The surface covered by this antibody Fv consisted of two helical stretches and their neighbouring loops on a DUF2795 domain-containing protein from Streptomyces. It offered mixed chemistry, with nonpolar proline, isoleucine and phenylalanine among amides and charged side chains. All structures and binding outcomes described here were predicted by computation, and none was measured in an assay.

Target sequence, possibly one domain of the protein: MGKINNPIELQKALGGVDYPADRDTLVENAKKKGAKEEVVKELSALKKDRFDGPDDVSRAVFGKGG

Starting design: VH: QVQLVQSGAEMKKPGASVKVSCKASGYTLTHSVIHWVRQAPGQGLEWMGWIIFHIDKANYAQKFQDWVTMTRDTSINTAYMELRLRSDDTAVYYCARFNLGTDDNYLGDWGQGTLVTVSS VL: DIQMTQSPSFLSASVGDRVTITCRASQGIDDDLAWYQQKPGKAPKLLIYAASSLQRGVPSRFGGSGSGTEFTLTISSLQPEDFATYYCQQYYSLPLTFGPGTKVEIK

This is the structural model for those sequences.
């Protein structure tokens, strides 16, 4: 089970990110914040590569397959 | 200062449903995750679930999975928790929020609570 | 599910005392622990998140420590307004769970 299902984990991983941000920036920030391996893996696997804000990331992680 | 205002106390019978509202004053809930937590009289706190406001996606504690529905209405900046009541569901029901993407304010904002009394 | 316990369940202390409350998790939760204060008739108030981070606006006499399975909340100099029940809560995994609470009375 590699999916994030707790939004608190996502908030921890995204703290301090400057938007717009690309996927690699999110992944680097998550590692810097000590996010769990499954969070880092989920962010790395996102199909979208440009994020305009934390809502945009949350939609990609938790949203239906848009 | 963010303030979450909940709907007023309810008195219900077993088998009825209650729908509790939680409206933000002065700020938008767009970036928020809303948790619902209850507290039976003289008891501790029990997490019921959460809803991610901007995508209308909820996750429920297994205990409540068949009994609770969490929704929201973006046009009036309000979250809802609807519960099909049983005789042991008397409690104060709280909403609480945090915003995604900030470095602070985890579960820092709570509503005042809504007493739901179930009389048999 | 991760079970949370607290000790003591109840304590009585004087103004100015140092108070320590312990919270234990049934499995490792890293530092994914919050502390809340609740006064009678009021909603819980967040004091500490990430085991040791002080929430904005919370007096500096409150402090948290610990990681893994054992955590403490310390009030360095108890004040009359600190009469309350204190809850820990883990947010490491779903379902989110709270400790049973520690009631603090002021002599």

Binder residues carry the prefix H: for the heavy chain or L: for the light chain, and target residues have no prefix. Numbering is sequential along each chain and follows no antibody scheme.

## Step 1: H:98, H:99 and H:102

Three swaps in the third heavy-chain loop, H:phenylalanine 98 to glutamine, H:asparagine 99 to aspartate and H:threonine 102 to serine, greatly increased predicted affinity and were carried forward. The starting design had no reliable placement on the target. Now H:Gln98 lay against Pro7, Ile8 and Gln11, hydrogen bonding to Gln11 and the Pro7 backbone, while the backbones of H:Asp99 and H:Ser102 also bonded to Gln11. This step alone could not divide the credit.

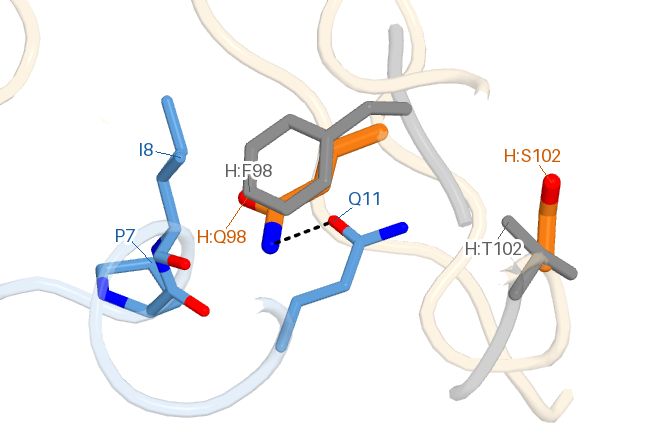
H:Phenylalanine 98 to glutamine and H:threonine 102 to serine beside Pro7, Ile8 and Gln11, with old side chains gray, new ones orange and target residues blue. The close-ups each come from a single predicted structure, whose polar contacts are dashed; the discussion ignores those that don't recur across predictions.

## Step 2: L:94

With L:leucine 94 to valine, the design came out behind in the prediction, and leucine stayed. L:Leu94 had rested against Asn5 and Asn6, whereas valine, one carbon shorter, made no lasting contact. Hydrogen bonds from H:Trp50 to the Asn5 backbone and from the L:Tyr92 backbone to Lys36 also disappeared. New heavy-chain contacts with Asn6, Pro54 and Asp55 apparently failed to compensate.

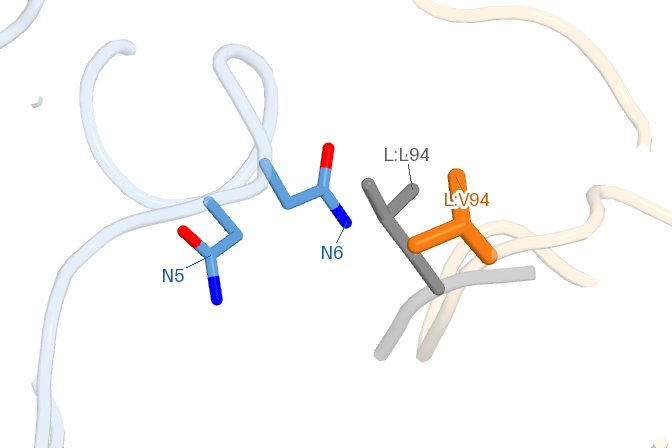
L:Leucine 94 to valine, with target residues Asn5 and Asn6.

## Step 3: H:98

Returning H:glutamine 98 to phenylalanine sharply decreased predicted affinity, so the swap was dropped. The ring still touched Pro7, Ile8 and Gln11 but could not make the amide's hydrogen bonds. H:Asp99 also lost its backbone bond to Gln11, and H:His35 its packing against Ile8. This reversal isolated the value of glutamine and suggested that the site needed polar partners as well as filled space.

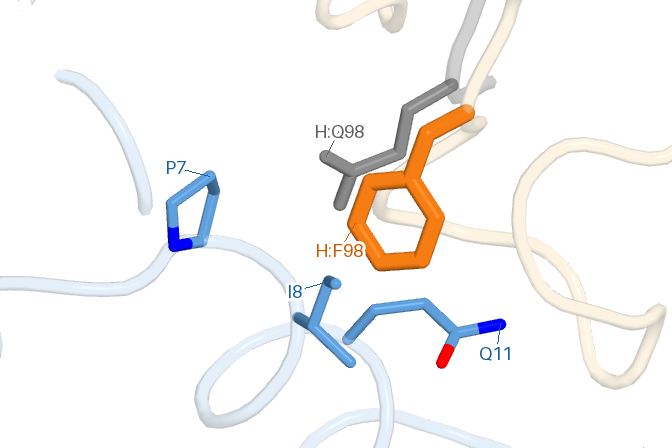
H:Glutamine 98 to phenylalanine beside Pro7, Ile8 and Gln11.

## Step 4: H:30 and H:102

Swapping H:threonine 30 to tryptophan and H:serine 102 to glutamate left predicted affinity about level, and neither was kept. Tryptophan hydrogen bonded to Asp55, which threonine had only grazed, and H:Tyr106 gained contact with Lys12, yet these additions brought no net benefit. H:Glu102 retained the bond to Gln11, plausibly because it was made through the backbone.

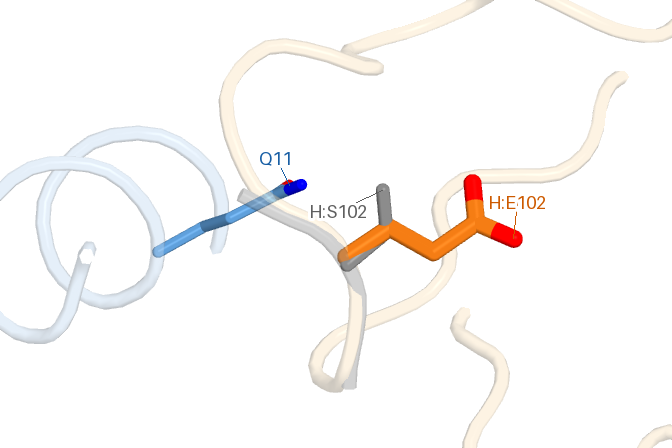
H:Serine 102 to glutamate, shown with Gln11.

## Step 5: H:52

The swap of H:isoleucine 52 to methionine came out ahead in the prediction and gave the best design so far. Both side chains lay against Phe62, and elsewhere H:His31 gained contact with Pro54. Methionine is unbranched and flexible, with a polarizable sulfur that suits aromatic rings, so it may have fitted Phe62 more comfortably.

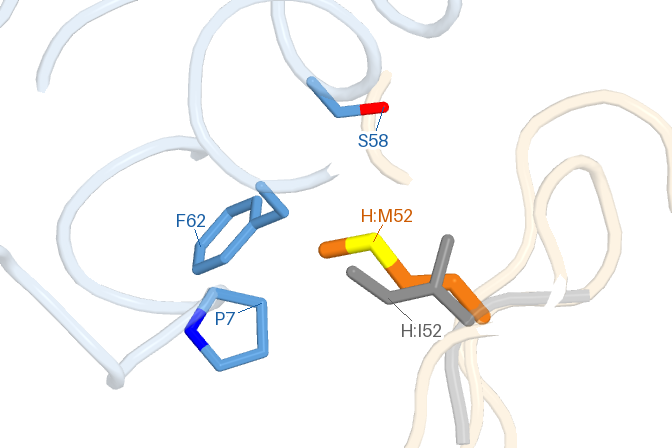
H:Isoleucine 52 to methionine among Pro7, Ser58 and Phe62.

## Step 6: H:98

Changing H:glutamine 98 to tyrosine caused a large decrease in predicted affinity, and glutamine remained. Tyrosine touched Ile8 and Gln11 without hydrogen bonding to Gln11 or the Pro7 backbone. A backbone bond to Gln11 passed from H:Asp99 to H:Gly101, and H:His54 lost its bond to Ser58. A hydroxyl at the far end of a rigid ring was probably badly placed to replace the amide.

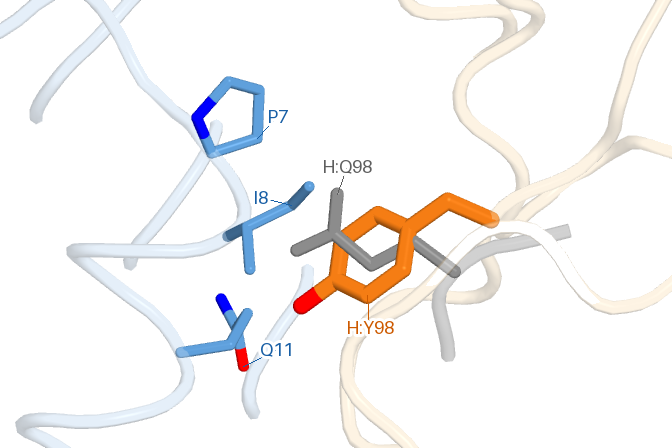
H:Glutamine 98 to tyrosine, with Pro7, Ile8 and Gln11.

## Step 7: H:55 and H:106

Together, H:isoleucine 55 to lysine and H:tyrosine 106 to arginine came out far behind in the prediction and were discarded. H:Ile55 had leaned on Arg59 and Phe62, and H:Tyr106 on Ile8 and Gln11, but the variant could not be placed with confidence. Added positive charge near Arg59, or the loss of nonpolar packing, might explain this, although neither swap was tested alone.

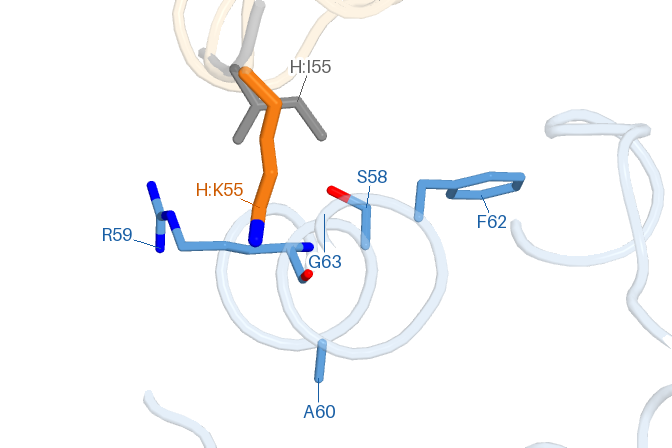
H:Isoleucine 55 to lysine, overlaid on the earlier design's pose, near Ser58, Arg59 and Phe62.

## Step 8: H:35

After the swap of H:histidine 35 to valine, predicted affinity decreased steeply, and histidine was retained. H:His35 had only brushed Pro7 and Ile8, yet the variant had no dependable binding position. Such light contacts did not explain so large an effect. This position usually lies near the junction of the two variable domains, so histidine may have supported the surrounding loops.

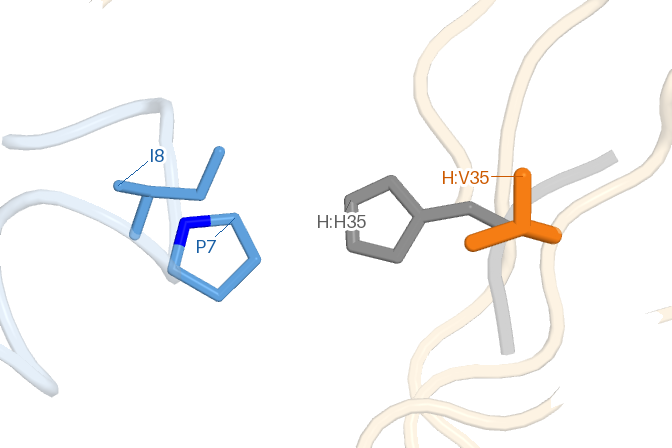
H:Histidine 35 to valine beside Pro7 and Ile8.

## Step 9: H:98

H:Glutamine 98 to phenylalanine, now tried with H:Met52 present, again fell far behind in the prediction and was rejected. The ring met Pro7, Ile8 and Gln11, but glutamine's hydrogen bonds vanished, along with the H:Asp99 backbone bond to Gln11. H:Met52 gained contact with Pro7, while H:His31 left Pro54 and H:Asp103 left Gly15. The repetition strengthened the inference that aromatic bulk could not replace this polar network.

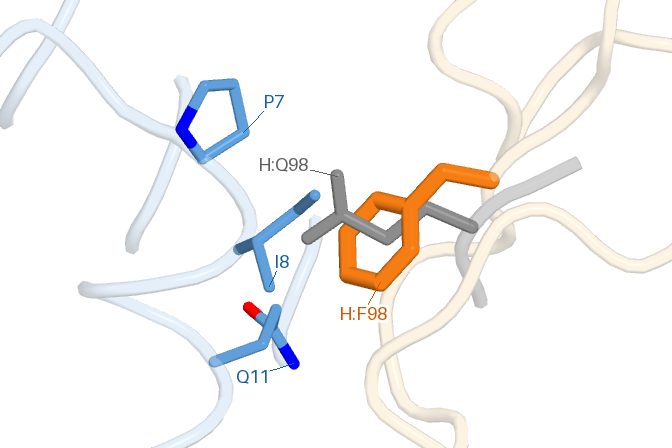
H:Glutamine 98 to phenylalanine, shown with Pro7, Ile8 and Gln11.

## Step 10: H:59, L:32 and L:94

Combining H:asparagine 59 to leucine, L:aspartate 32 to alanine and L:leucine 94 to tryptophan greatly decreased predicted affinity, and none was adopted. H:Leu59 made fuller contact with Asn5, but L:Ala32 gave up the salt bridge to Lys12, and L:Trp94 kept Asn5 while losing Asn6. L:Leu96 also parted from Ile8. Removing the charge partner of Lys12 was a plausible cost, though its share could not be separated.

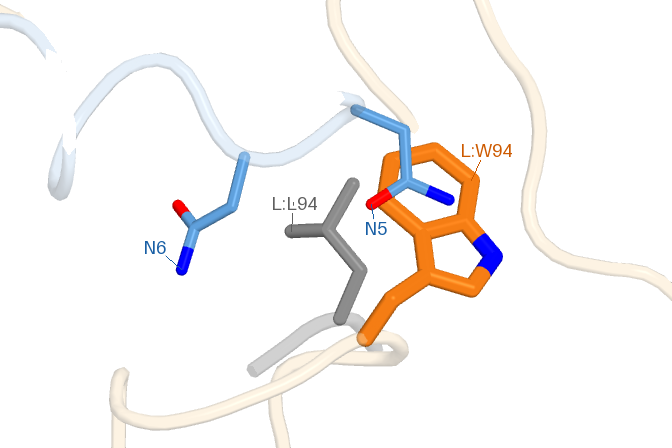
L:Leucine 94 to tryptophan beside Asn5 and Asn6.

## Step 11: L:92

The variant carrying L:tyrosine 92 to lysine came out far behind the best design so far in the prediction and was set aside. Tyrosine had lain against Lys36 and bonded to it through the backbone. Lysine still touched Lys36, but its backbone bonded to Asn6 instead. The swap brought positive charges close together, making repulsion a likely cause.

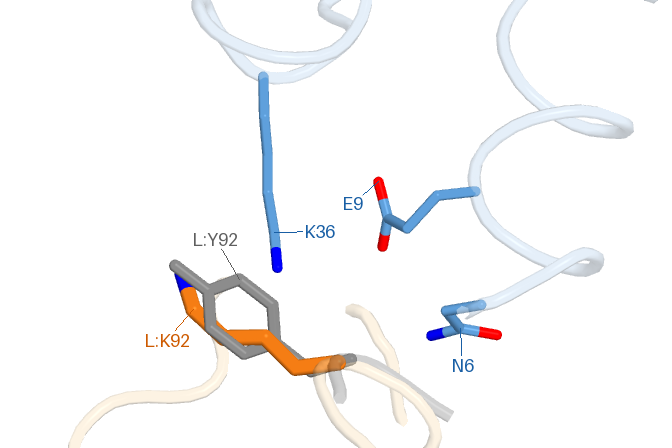
L:Tyrosine 92 to lysine among Asn6, Glu9 and Lys36.

## Step 12: H:52 and H:103

Pairing H:methionine 52 to isoleucine with H:aspartate 103 to proline decreased predicted affinity by a wide margin, and both were dropped. H:Met52 had contacted Phe62 and H:Asp103 had contacted Gly15, whereas the variant's placement was uncertain. Isoleucine had allowed a defined complex earlier, so suspicion fell mainly on proline, which restricts the backbone and may have distorted the loop around Gln11. It was not tested alone.

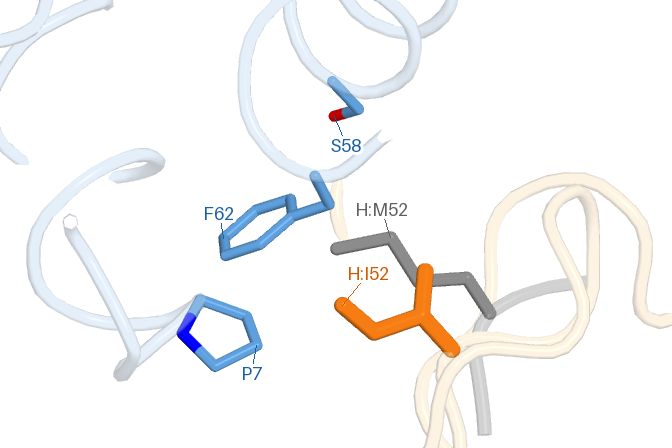
H:Methionine 52 to isoleucine, with Pro7, Ser58 and Phe62.

## Step 13: H:30

Swapping H:threonine 30 to isoleucine increased predicted affinity, and the change was carried forward. Both residues merely skimmed Asp55, so local contacts did not explain the gain. Farther away, the H:Asp104 backbone bonded to Gln11 and H:Asn105 settled against Gln11 and Lys12, while H:Tyr106 left Ile8 and Gln11 and H:His31 left Pro54. The benefit may have come from this rearrangement of the third heavy-chain loop.

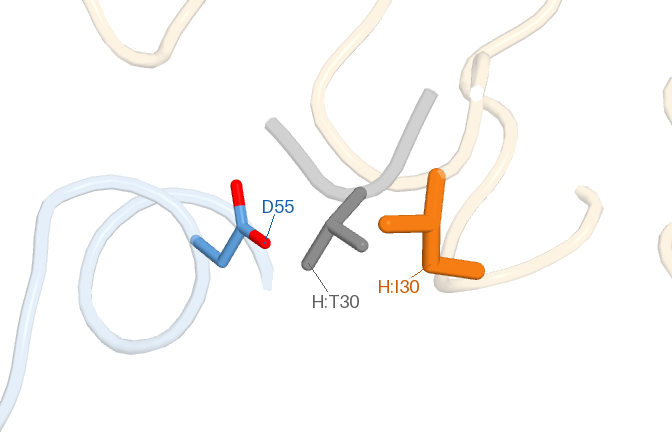
H:Threonine 30 to isoleucine near Asp55.

## Step 14: H:53 and H:105

With H:phenylalanine 53 to isoleucine and H:asparagine 105 to histidine, the design came out ahead in the prediction, and both swaps were kept. Neither residue at H:53 engaged the target consistently. H:His105 preserved the contacts with Gln11 and Lys12 and also reached Ile8. Its broader ring may have covered the helix better, but an indirect contribution from H:Ile53 remained possible.

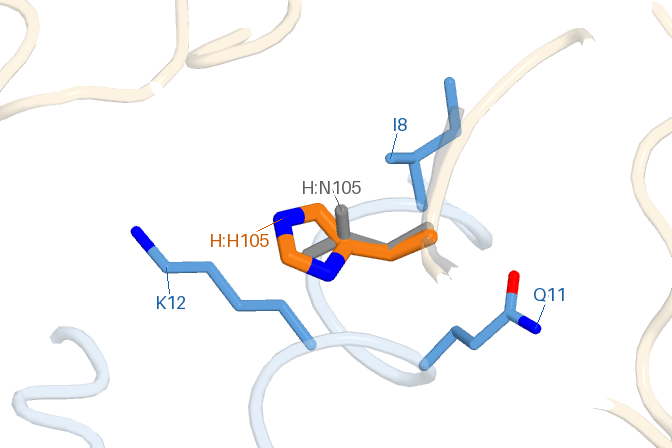
H:Asparagine 105 to histidine beside Ile8, Gln11 and Lys12.

## Step 15: H:102

Restoring H:serine 102 to threonine made little difference to predicted affinity, so serine stayed. The backbone bond to Gln11 persisted, and H:Asp103 gained contact with Gly15. As with glutamate earlier, the side chain seemed to matter little where the main chain made the bond.

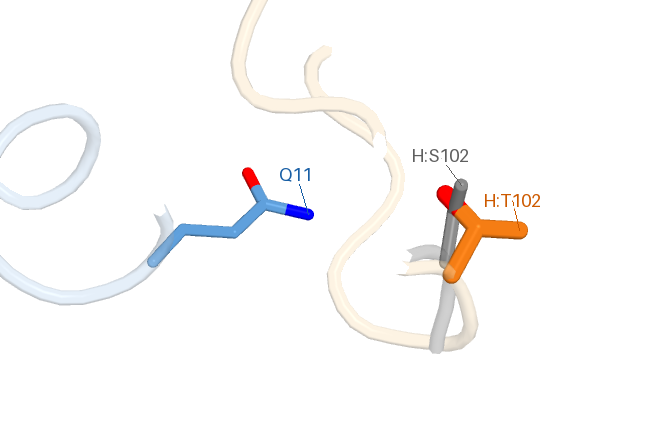
H:Serine 102 to threonine, shown with Gln11.

## Step 16: L:93

L:Serine 93 to methionine finished roughly even with the best design so far in the prediction and was not adopted. Both residues made only glancing contact with Asn6 and Lys36, suggesting that the longer side chain found no useful surface to cover.

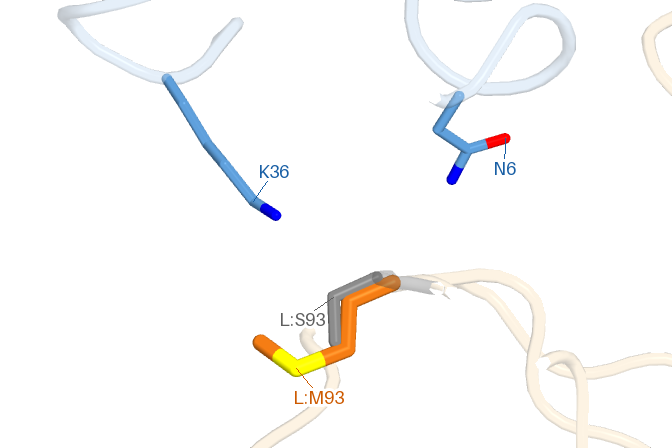
L:Serine 93 to methionine near Asn6 and Lys36.

## The design and its interface

The overall best design came from step 14 and stood far ahead of the start in predicted affinity, with a confidently modelled interface. It carried H:Ile30, H:Met52, H:Ile53, H:Gln98, H:Asp99, H:Ser102 and H:His105, with the light chain unchanged.

Final design: VH: QVQLVQSGAEMKKPGASVKVSCKASGYTLIHSVIHWVRQAPGQGLEWMGWIMIHIDKANYAQKFQDWVTMTRDTSINTAYMELRLRSDDTAVYYCARQDLGSDDHYLGDWGQGTLVTVSS VL: DIQMTQSPSFLSASVGDRVTITCRASQGIDDDLAWYQQKPGKAPKLLIYAASSLQRGVPSRFGGSGSGTEFTLTISSLQPEDFATYYCQQYYSLPLTFGPGTKVEIK

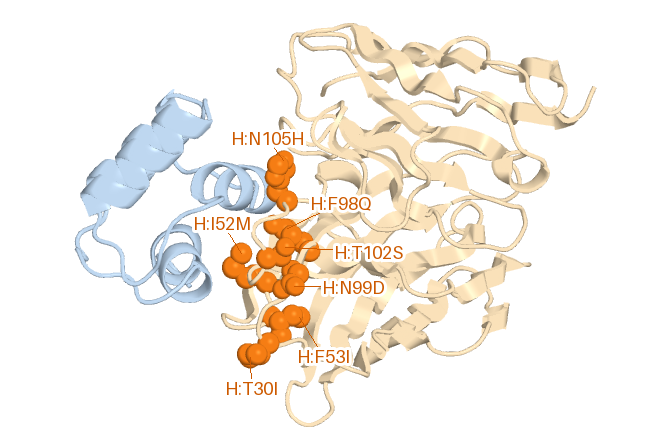
The whole final complex, with the target pale blue, the binder pale orange and side chains that differ from the start as orange spheres.

The predictions favored a binder that enclosed Pro7 and Ile8 while supplying hydrogen bonds to Gln11. The clearest preference was for the glutamine amide at H:98, accompanied by backbone bonds from H:99, H:102 and H:104 and a histidine ring at H:105. Phe62 was covered by nonpolar H:Trp50, H:Ile55 and H:Met52, the last preferred over isoleucine, while H:His31 and H:His54 provided polar partners around Asp55 and Ser58. Isoleucine was favored over threonine at H:30, apparently indirectly. On the light chain, the favored arrangement placed aspartates at L:31 and L:32 opposite Lys12, tyrosine at L:92 against Lys36, and leucine at L:94 within reach of Asn5 and Asn6.

H:102 and L:93 tolerated the alternatives tried. The predictions argued against aromatic rings at H:98, valine at H:35 or L:94, and positive charge beside Lys36. Less certainly, because the swaps came in groups, they also disfavored basic residues at H:55 and H:106, proline at H:103, and loss of the acid at L:32.